# An antibody Fv against transcription-repair coupling factor

The target was a sequence attributed to transcription-repair coupling factor, possibly a single domain of that protein. Its binding site lay almost entirely in loops.

Target sequence: MSHTYLTTEELSMRIKYDARTIRNQLKDSVFLEGIHYIRPFGGRKLLFIWEPIEEELLKNSAMFECFHG

Starting antibody Fv: VH: EVQLVESGGGVVQPGRSLRLSCAASGFTFSSYSMHWVRQAPGKGLEWVAVILNYGDISYYADSVKGRFTISRDNSKSTLYLQMNNLRAEDTAVYYCARTLSRSRRRRRRRREAREYWGQGTLVTVSS VL: QSVLTQPPSVSAAPGQKVTISCSGSSSNIDDNGVSWYQQLPGTAPKLLIYDDSKRPSGIPDRFSGSKSGTSATLGITGLQTGDEADYYCGTEDDKLDAYVFGGGTKLTVL

Folding the sequences together gives this model.
């Protein structure tokens, strides 16, 4: 089974949050290493994993709508 | 306690195949990228391959591309390296390694900026 | 020839400071976090520094790392005889889609 891997910029375009918000507010609070993203070589570069992220967003849709609404 | 134990090394003739295993314990195996790194006798470290946590993406050093296949079985917490068409220059100690994790859990703090290596298994390719 | 260039050896007396250099390129050291590894004789490598200058748990602060452009440096102060080892730099390379190590530096404590 294959997964969809996204750079921070690709994720930004898909979920409509700017890359700075993803890095500074969502990473490590909502999106967790080893679940929603990984460091392929253990360094600074990240790949986000879409399927767990989509599940996380759907689980929190009411909260996000309140916050943004 | 995190442990990585390599096995499957040995003496083989050039052109033959060998499969290495790395048994992992003490952590959630499917949450980490895993590496093979080798070291020829008296030489430096050479990175060989990495496989991402779900096993669907892998990267290889040019020196082994097309001959070696990294794979993993997350249900058995085991990493593999299939080595085909072996050459004398593949003679080395082969280490498996778990990438460093920087993550914290949302509800509790964990400090574990550590990288783990196995003890290595020796592969000797000689005629 | 290694993608990352290190001096083959360095030496210094106990109590002194030594630095080990690692030279790379814009596709590796410049844009990626640099790690440093210690390998004591007969053992597996051990991570000393990651993300250019950060220390894992249990690594004393006499080990330090820094980076400028395409060059990285490991510093070791208060040298001890137990620091005799091989030292490697490592980082990812964006053009190779690979991890790369330096050729290694043998530290002798005289």
């Amino acid at each position: 089974m294959s997964h969809t891997y996204l750079t921070t910029e690709e994720l930004s375009m898909r979920i409509k949050y700017d890359a700075r918000t993803i890095r500074n507010q969502l990473k490590d609070s909502v999106f967790l290493e080893g679940i929603h993203y990984i460091r392929p070589f253990g360094g600074r570069k990240l790949l986000f994993i879409w399927e767990p992220i989509e599940e996380e967003l759907l689980k929190n849709s009411a909260m996000f709508e309140c916050f943004h609404g | 306690e995190v442990q990585l134990v390599e096995s499957g090394g040995g003496v083989v003739q050039p052109g033959r195949s060998l499969r290495l295993s790395c048994a992992a314990s003490g952590f959630t195996f499917s949450s980490y990228s895993m590496h093979w790194v080798r070291q020829a006798p008296g030489k430096g470290l050479e990175w060989v391959a990495v496989i991402l946590n779900y096993g669907d993406i892998s990267y290889y050093a040019d020196s082994v591309k097309g001959r070696f296949t990294i794979s993993r079985d997350n249900s058995k917490s085991t990493l593999y390296l299939q080595m085909n068409n072996l050459r004398a220059e593949d003679t080395a100690v082969y280490y498996c390694a778990r990438t460093l994790s920087r993550s914290r859990r949302r509800r509790r703090r964990r400090r574990e900026a550590r990288e783990y290596w196995g003890q290595g298994t020796l592969v000797t390719v000689s005629s | 020839q290694s993608v990352l260039t290190q001096p083959p050896s360095v030496s210094a007396a106990p109590g002194q400071k030594v630095t080990i250099s690692c030279s790379g390129s814009s596709s590796n050291i410049d844009d990626n976090g640099v790690s440093w590894y210690q390998q004591l004789p007969g053992t597996a490598p051990k991570l000393l520094i990651y993300d250019d200058s950060k220390r894992p748990s249990g690594i004393p602060d006499r080990f330090s790392g820094s980076k400028s452009g395409t060059s990285a440096t490991l510093g070791i102060t208060g040298l001890q005889t137990g620091d005799e080892a091989d030292y490697y730099c490592g980082t990812e390379d964006d053009k190779l889609d690979a991890y790369v190590f330096g050729g290694g530096t043998k530290l002798t404590v005289l």

Numbering is sequential along each chain. Antibody residues carry the label VH or VL, and residues without either label belong to the target.

The site included His3, Tyr5 and Ile49, which faced CDR-H2, and a stretch from Glu33 to Lys45. Along that stretch, Phe41 sat between VH and VL, while Arg44 and Lys45 faced VL. All structures and binding outcomes described here came from computation, not measurement. At each step, mutations were made in the running best and the result was compared with it.

## The heavy-chain loops and CDR-L3

Step 1 combined VH Y54H with VL E92M. The tyrosine had rested against His3 and Ile49, and the glutamate against Phe41. The pair was predicted to destabilize the complex greatly. No reliable pose emerged, so contacts could not show which mutation was responsible.

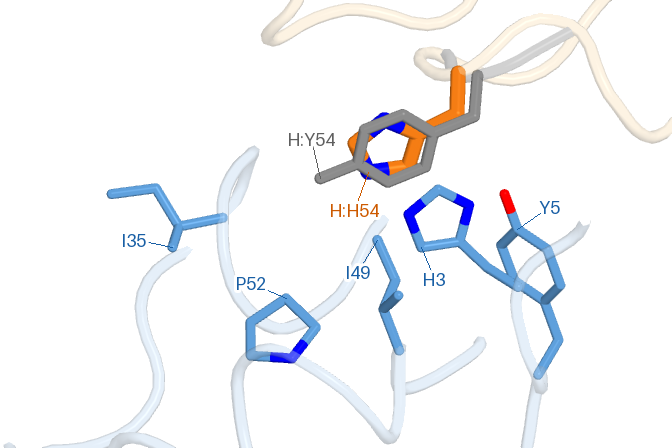
VH Y54H near target His3 and Ile49, with the old side chain gray, the new one orange and target residues blue. The close-ups each come from a single predicted structure, whose polar contacts are dashed; the text goes by what most predictions agree on, which may be fewer bonds.

Step 2 made VH S101N and VL A98M. The serine had hydrogen-bonded to Glu33, while the alanine only grazed Phe41. By the model, this variant was less likely to bind. The asparagine lay against Glu33 and bonded to its backbone, and the methionine remained peripheral. Losing the bond to the acidic side chain may have gone uncompensated.

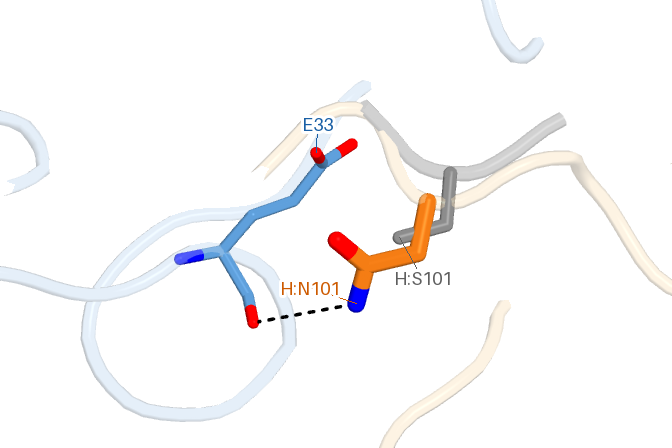
VH S101N beside target Glu33.

Step 3 brought VH Y59Q, VH R104Y and VL E92I. The tyrosine and glutamate had both leaned on Phe41, and the arginine had no consistent partner. The prediction was a less stable complex. The isoleucine met Phe41 and Lys45, but the glutamine scarcely reached Phe41 and the new tyrosine only brushed Asp28. Lost aromatic packing perhaps outweighed new contacts around Pro40 and Phe41.

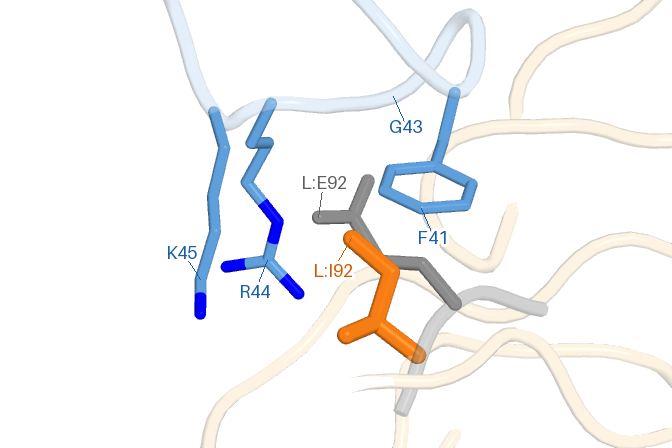
VL E92I among target Phe41, Gly43, Arg44 and Lys45.

Step 4 tried VH S33E, VL D51H and VL D94L. The serine had skimmed Ile38, Arg39 and Pro40, the backbone of VL Asp51 had bonded to Arg44, and VL Asp94 had formed a salt bridge with Lys45. Binding became far less likely, by the model, and no dependable pose was found. Crowding near Pro40 or removing acids near the basic residues could have contributed.

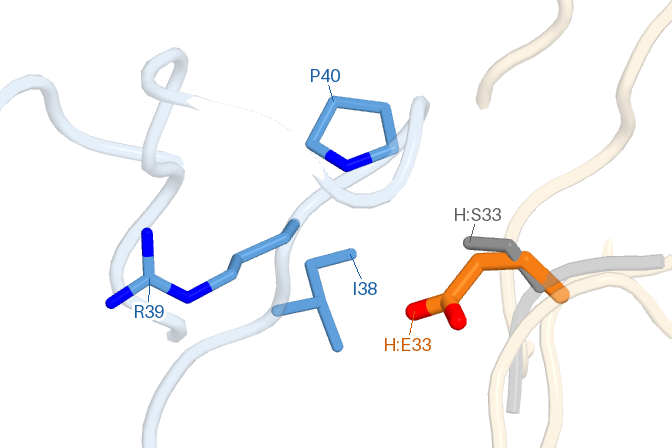
VH S33E beside target Ile38, Arg39 and Pro40.

Step 5 introduced VH S31Y, VH Y54F and VH R102A. The serine had contacted Gly34, and the tyrosine His3 and Ile49. The arginine had lain against Arg39 and Gly43, with hydrogen bonds to Glu33 and Gly42. These mutations were predicted to destabilize the complex. The phenylalanine kept both partners and the new tyrosine added Ile35, but the alanine retained almost nothing, making it the likeliest cause.

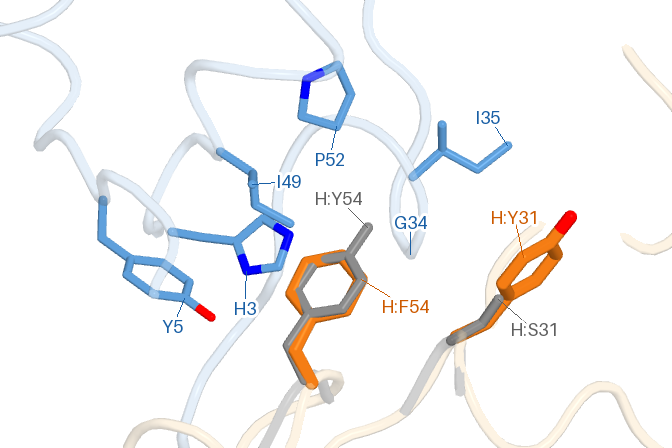
VH Y54F and VH S31Y with target His3, Ile49, Gly34 and Ile35.

Step 6 made VH D56L, VH S101K and VH R102H. The aspartate had hydrogen-bonded to His3 and Tyr5, and the other two residues to Glu33. The model rated this variant much less likely to bind. It could not be placed reliably, possibly because two polar patches were disturbed at once. The starting design remained the running best.

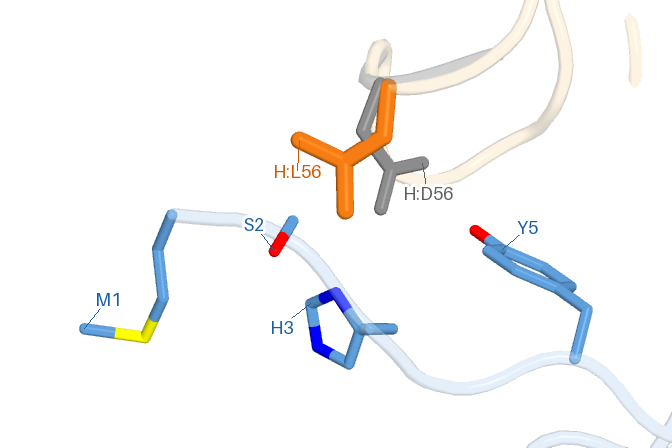
VH D56L, laid onto the earlier design's pose, near target Ser2, His3 and Tyr5.

## Around target Pro40 and Tyr5

Step 7 paired VH S33P with VL N32Q. The serine had lightly touched Ile38, Arg39 and Pro40, as the asparagine had Arg44 and Lys45. The pair was predicted to stabilize the complex and was carried forward. Both new residues made only faint contact, and some bonds elsewhere disappeared, so contacts did not explain the gain. Proline restricts the backbone and may have steadied CDR-H1.

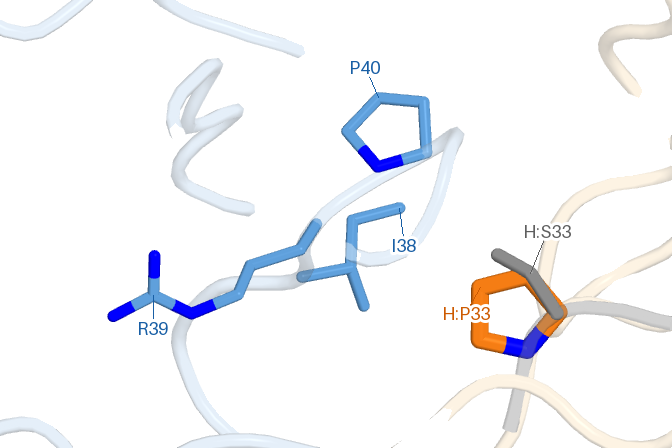
VH S33P next to target Ile38, Arg39 and Pro40.

Step 8 combined VH S31Y, VH D56T and VH I57D. The serine had sat against Gly34, the aspartate had bonded to Tyr5 and the His3 backbone, and the isoleucine had rested on Tyr5. By the model, the variant was more likely to bind, and it became the running best. The tyrosine covered Gly34 and Ile35, VH Asp57 kept the Tyr5 contact, and the threonine hardly engaged. VH Pro33 now settled onto Ile38 and Pro40, and VH His35 bonded to the Pro40 backbone, suggesting a closer overall fit.

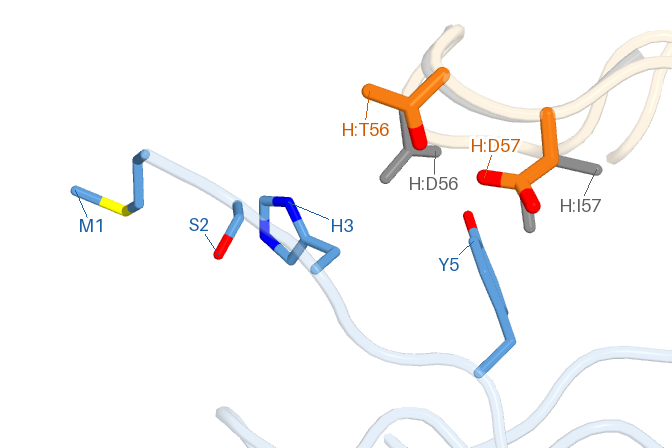
VH D56T and VH I57D near target His3 and Tyr5.

Step 9 tried VH Y31R, VH P33S and VL Y99W. VH Tyr31 had covered Gly34 and Ile35, the proline Ile38 and Pro40, and VL Tyr99 Phe41. A large destabilization was predicted. The arginine kept both neighbours, but the serine and tryptophan made only glancing contacts. Loosening around both Pro40 and Phe41 was a plausible cause.

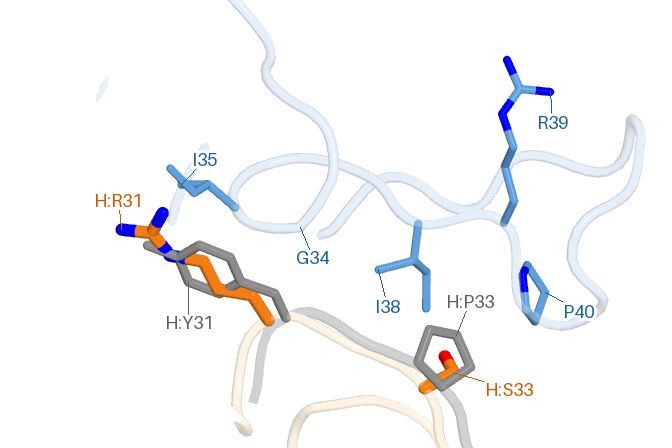
VH Y31R and VH P33S with target Gly34, Ile35, Ile38 and Pro40.

Step 10 made VH N53I and the reversion VH D57I. The asparagine had hydrogen-bonded to Tyr5 and touched Ile38, while the aspartate lay against Tyr5. This design was less likely to bind, by the model. VH Ile53 met Ile38 and Ile49, and VH Ile57 met Tyr5, but the bonds from VH positions 53 and 54 to Tyr5 vanished. Hydrophobic contact apparently could not replace them.

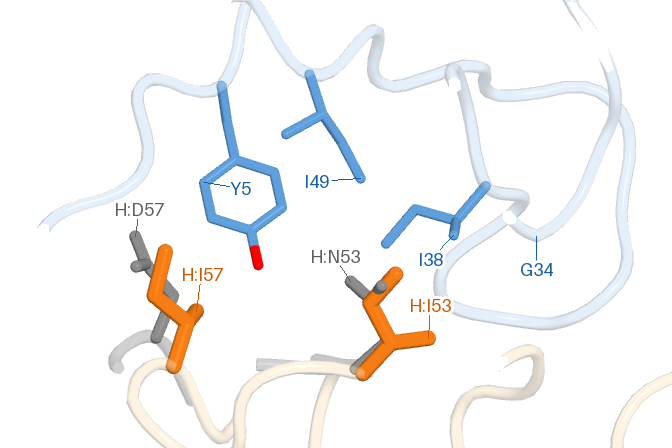
VH N53I and VH D57I near target Tyr5, Ile38 and Ile49.

Step 11 brought VH P33I, VH Y54R and VL D31N. The proline had fitted against Ile38 and Pro40, the tyrosine against His3 and Ile49, and the aspartate had grazed Arg44. The set was predicted to destabilize the complex severely. No trustworthy pose remained, though bulk near Pro40 and charge near Ile49 were reasonable suspects.

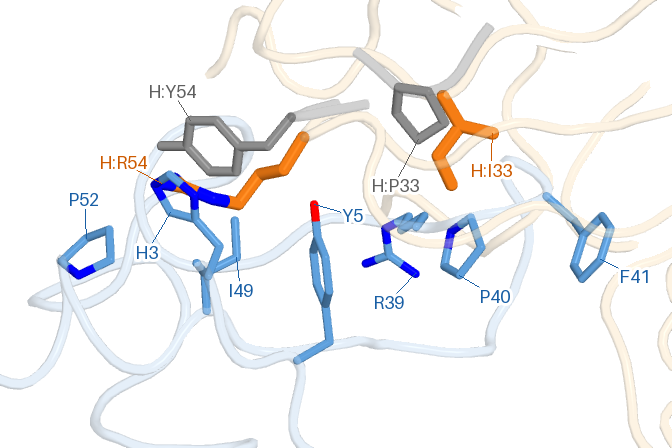
VH Y54R and VH P33I, laid onto the earlier design's pose, with target His3, Pro40 and Ile49.

Step 12 combined VH Y31R, VH P33A and VL Q32N. The VH residues had covered Gly34, Ile35, Ile38 and Pro40, and the glutamine had just reached Arg44. Modelled binding became less likely. The arginine and asparagine preserved their positions' contacts, but the alanine lost Ile38 and scarcely met Pro40. That loss, and a broken salt bridge between VL Asp51 and Arg44, may have mattered.

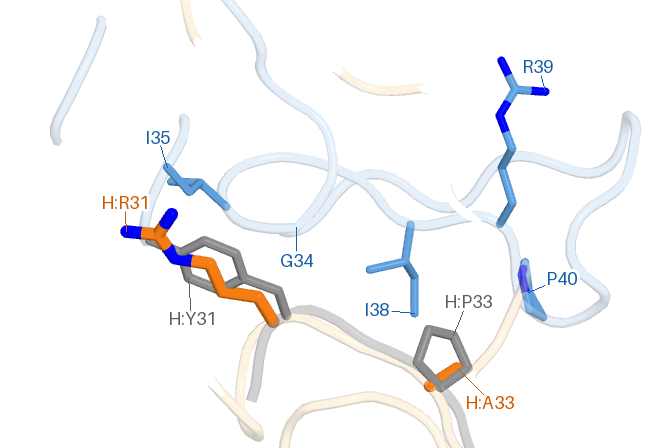
VH Y31R and VH P33A beside target Gly34, Ile35, Ile38 and Pro40.

Step 13 made VH Y31F and VH P33W, again replacing the tyrosine on Gly34 and Ile35 and the proline on Ile38 and Pro40. The model judged binding far less likely and gave no convincing pose. Phenylalanine removed only a hydroxyl, so the bulky tryptophan seemed the more probable cause.

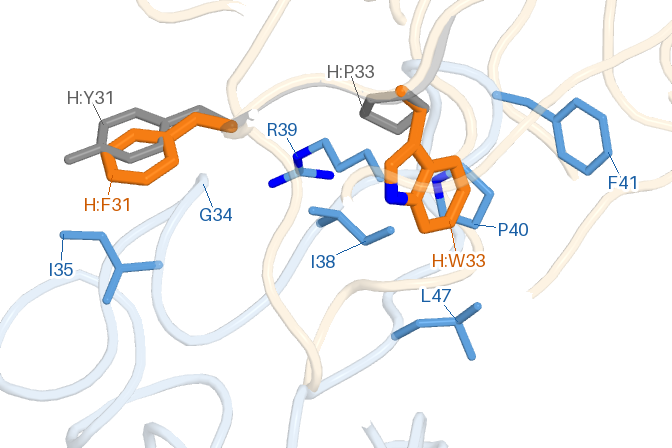
VH Y31F and VH P33W, laid onto the earlier design's pose, near target Ile35, Ile38 and Pro40.

## Target Glu33 and the neighbouring loops

Step 14 paired VH S101R with VL D97F. The serine had hydrogen-bonded to Glu33, and the aspartate had brushed Phe41 and Lys45. These mutations were predicted to stabilize the complex, and both entered the running best. The arginine lay along Glu33 and bonded to its backbone, VH Ser103 gained a bond to its side chain, and the phenylalanine only grazed Phe41. Asparagine had made the arginine's contacts in step 2, so positive charge may have helped, although neither mutation was tested alone.

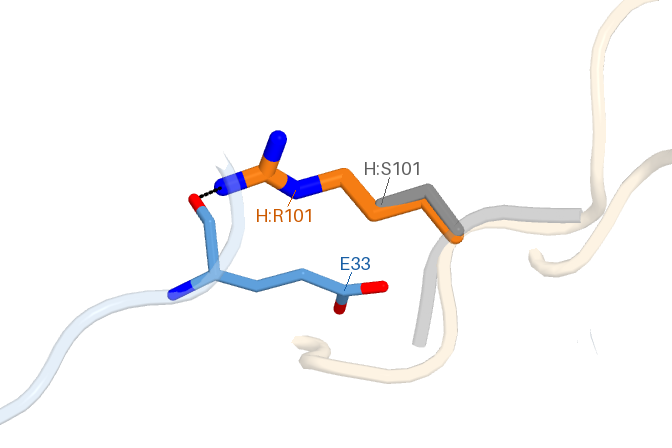
VH S101R beside target Glu33.

Step 15 tried VH Y31K, VH P33S and VH S103R. The tyrosine had covered Gly34 and Ile35, the proline Ile38 and Pro40, and the serine had held Glu33 through backbone and side chain. The complex was predicted to lose stability. The lysine kept only Gly34, the new serine only Pro40, and the arginine found no lasting partner. Any of these losses could have contributed.

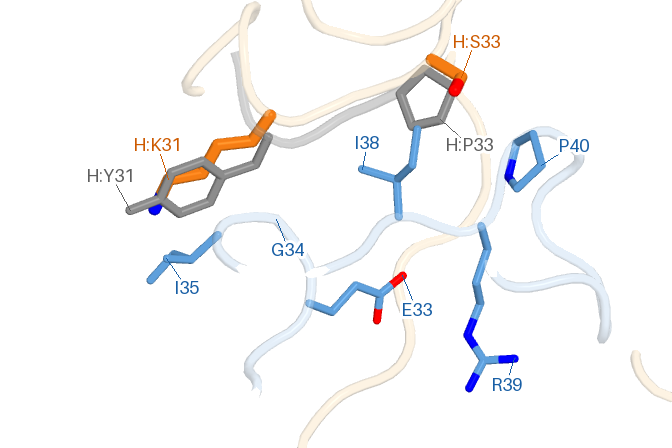
VH Y31K and VH P33S with target Gly34, Ile35, Ile38 and Pro40.

Step 16 made VH P33A and VH N53H. Both old residues had touched Ile38, with the proline also on Pro40 and the asparagine bonded to Tyr5. By the model, the variant was much less likely to bind. The alanine kept only Pro40, yet the histidine retained the bond and packed against Tyr5, Ile38 and Ile49. Losing proline may have hurt, but contacts did not explain so large a drop.

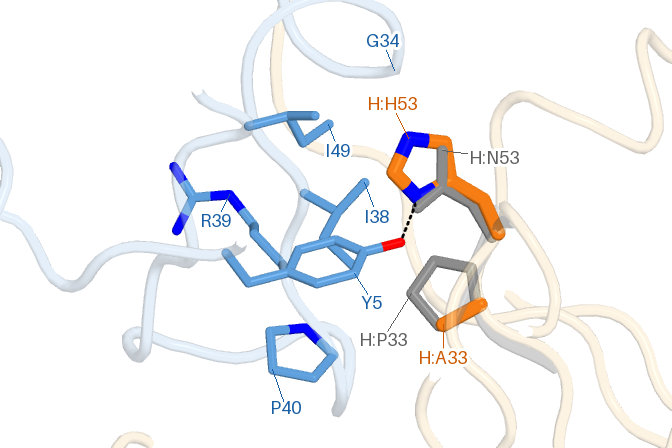
VH N53H and VH P33A near target Tyr5, Ile38, Pro40 and Ile49.

Step 17 combined VH Y54V with VL F97S. The tyrosine had spanned His3 and Ile49, while the phenylalanine skimmed Phe41. Destabilization was predicted. The valine touched His3 and Tyr5 but missed Ile49, and the serine stayed marginal. The shorter reach of valine may have counted, as may two lost VL hydrogen bonds to Arg44.

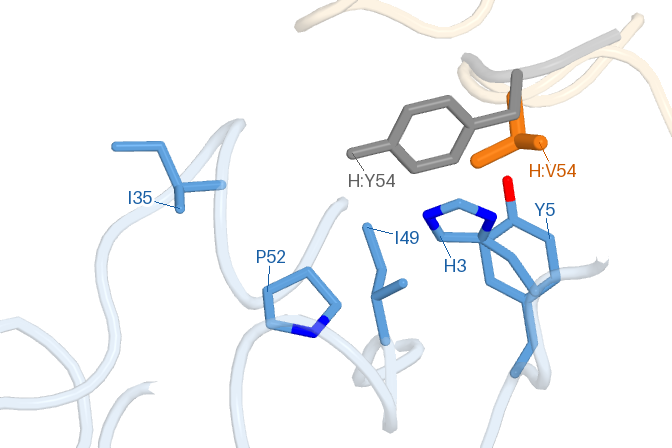
VH Y54V among target His3, Tyr5 and Ile49.

Step 18 introduced VH Y31A and VL G33V. The tyrosine had rested on Gly34 and Ile35, and the glycine had faintly contacted Arg44. Predicted stability was essentially unchanged, and the running best was retained. The alanine kept only Gly34, and CDR-H3 lost bonds to Glu33. The valine's contact with Gly43 and a new salt bridge from VL Asp31 to Arg44 perhaps compensated.

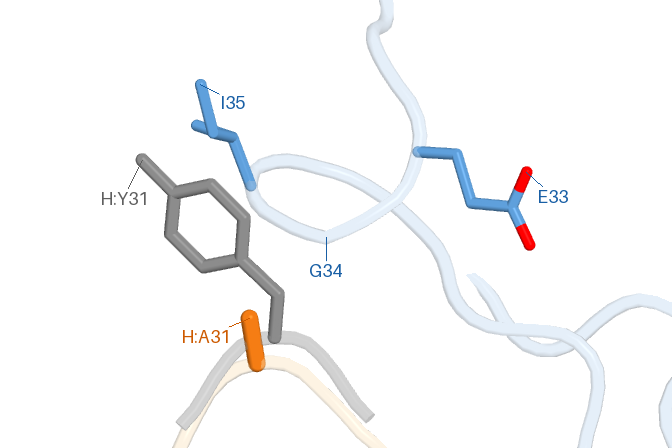
VH Y31A near target Glu33, Gly34 and Ile35.

## The whole interface

The best design came from step 14. It carried S31Y, S33P, D56T, I57D and S101R in VH, with N32Q and D97F in VL. By the model, it was far more likely to bind than the starting design, and its interface was predicted with confidence.

Final design: VH: EVQLVESGGGVVQPGRSLRLSCAASGFTFSYYPMHWVRQAPGKGLEWVAVILNYGTDSYYADSVKGRFTISRDNSKSTLYLQMNNLRAEDTAVYYCARTLRRSRRRRRRRREAREYWGQGTLVTVSS VL: QSVLTQPPSVSAAPGQKVTISCSGSSSNIDDQGVSWYQQLPGTAPKLLIYDDSKRPSGIPDRFSGSKSGTSATLGITGLQTGDEADYYCGTEDDKLFAYVFGGGTKLTVL

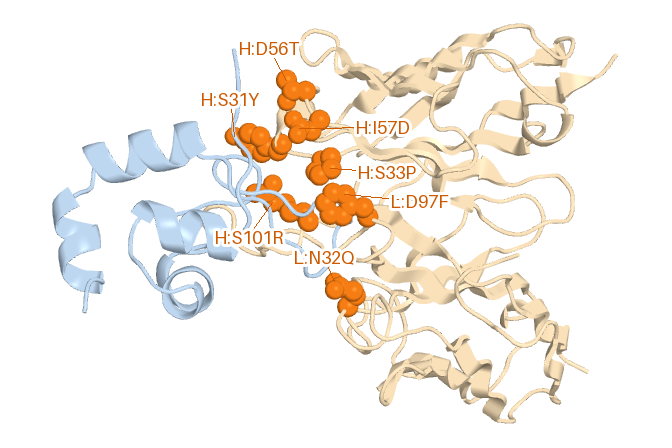
The final complex, with the target pale blue, the binder pale orange and side chains that differ from the start as orange spheres.

The predictions favored a largely aromatic and hydrophobic enclosure for target Phe41, including VH His35, VH Trp47, VH Val50 and VL Tyr99. Against Ile38 and Pro40 they favored compact, rigid VH Pro33. Every variant that replaced it fared worse, although each also carried other mutations.

In CDR-H2, the preferred residues were small, polar VH Asn53, bonding to Tyr5, and aromatic VH Tyr54, reaching His3 and Ile49. VH Tyr31 covered Gly34 and Ile35 but appeared replaceable in one combination. The target's charged residues suited complementary partners: VH Arg101, VH Arg102 and VH Ser103 gathered around Glu33, while VL Asp51 and VL Asp52 formed salt bridges with Arg44.

The predictions argued against bulky or charged residues at VH position 33, stripping back VH Arg102, and trading the hydrogen bond of VH Asn53 for hydrophobic contact. Because mutations always came in groups, each of these preferences remained an inference.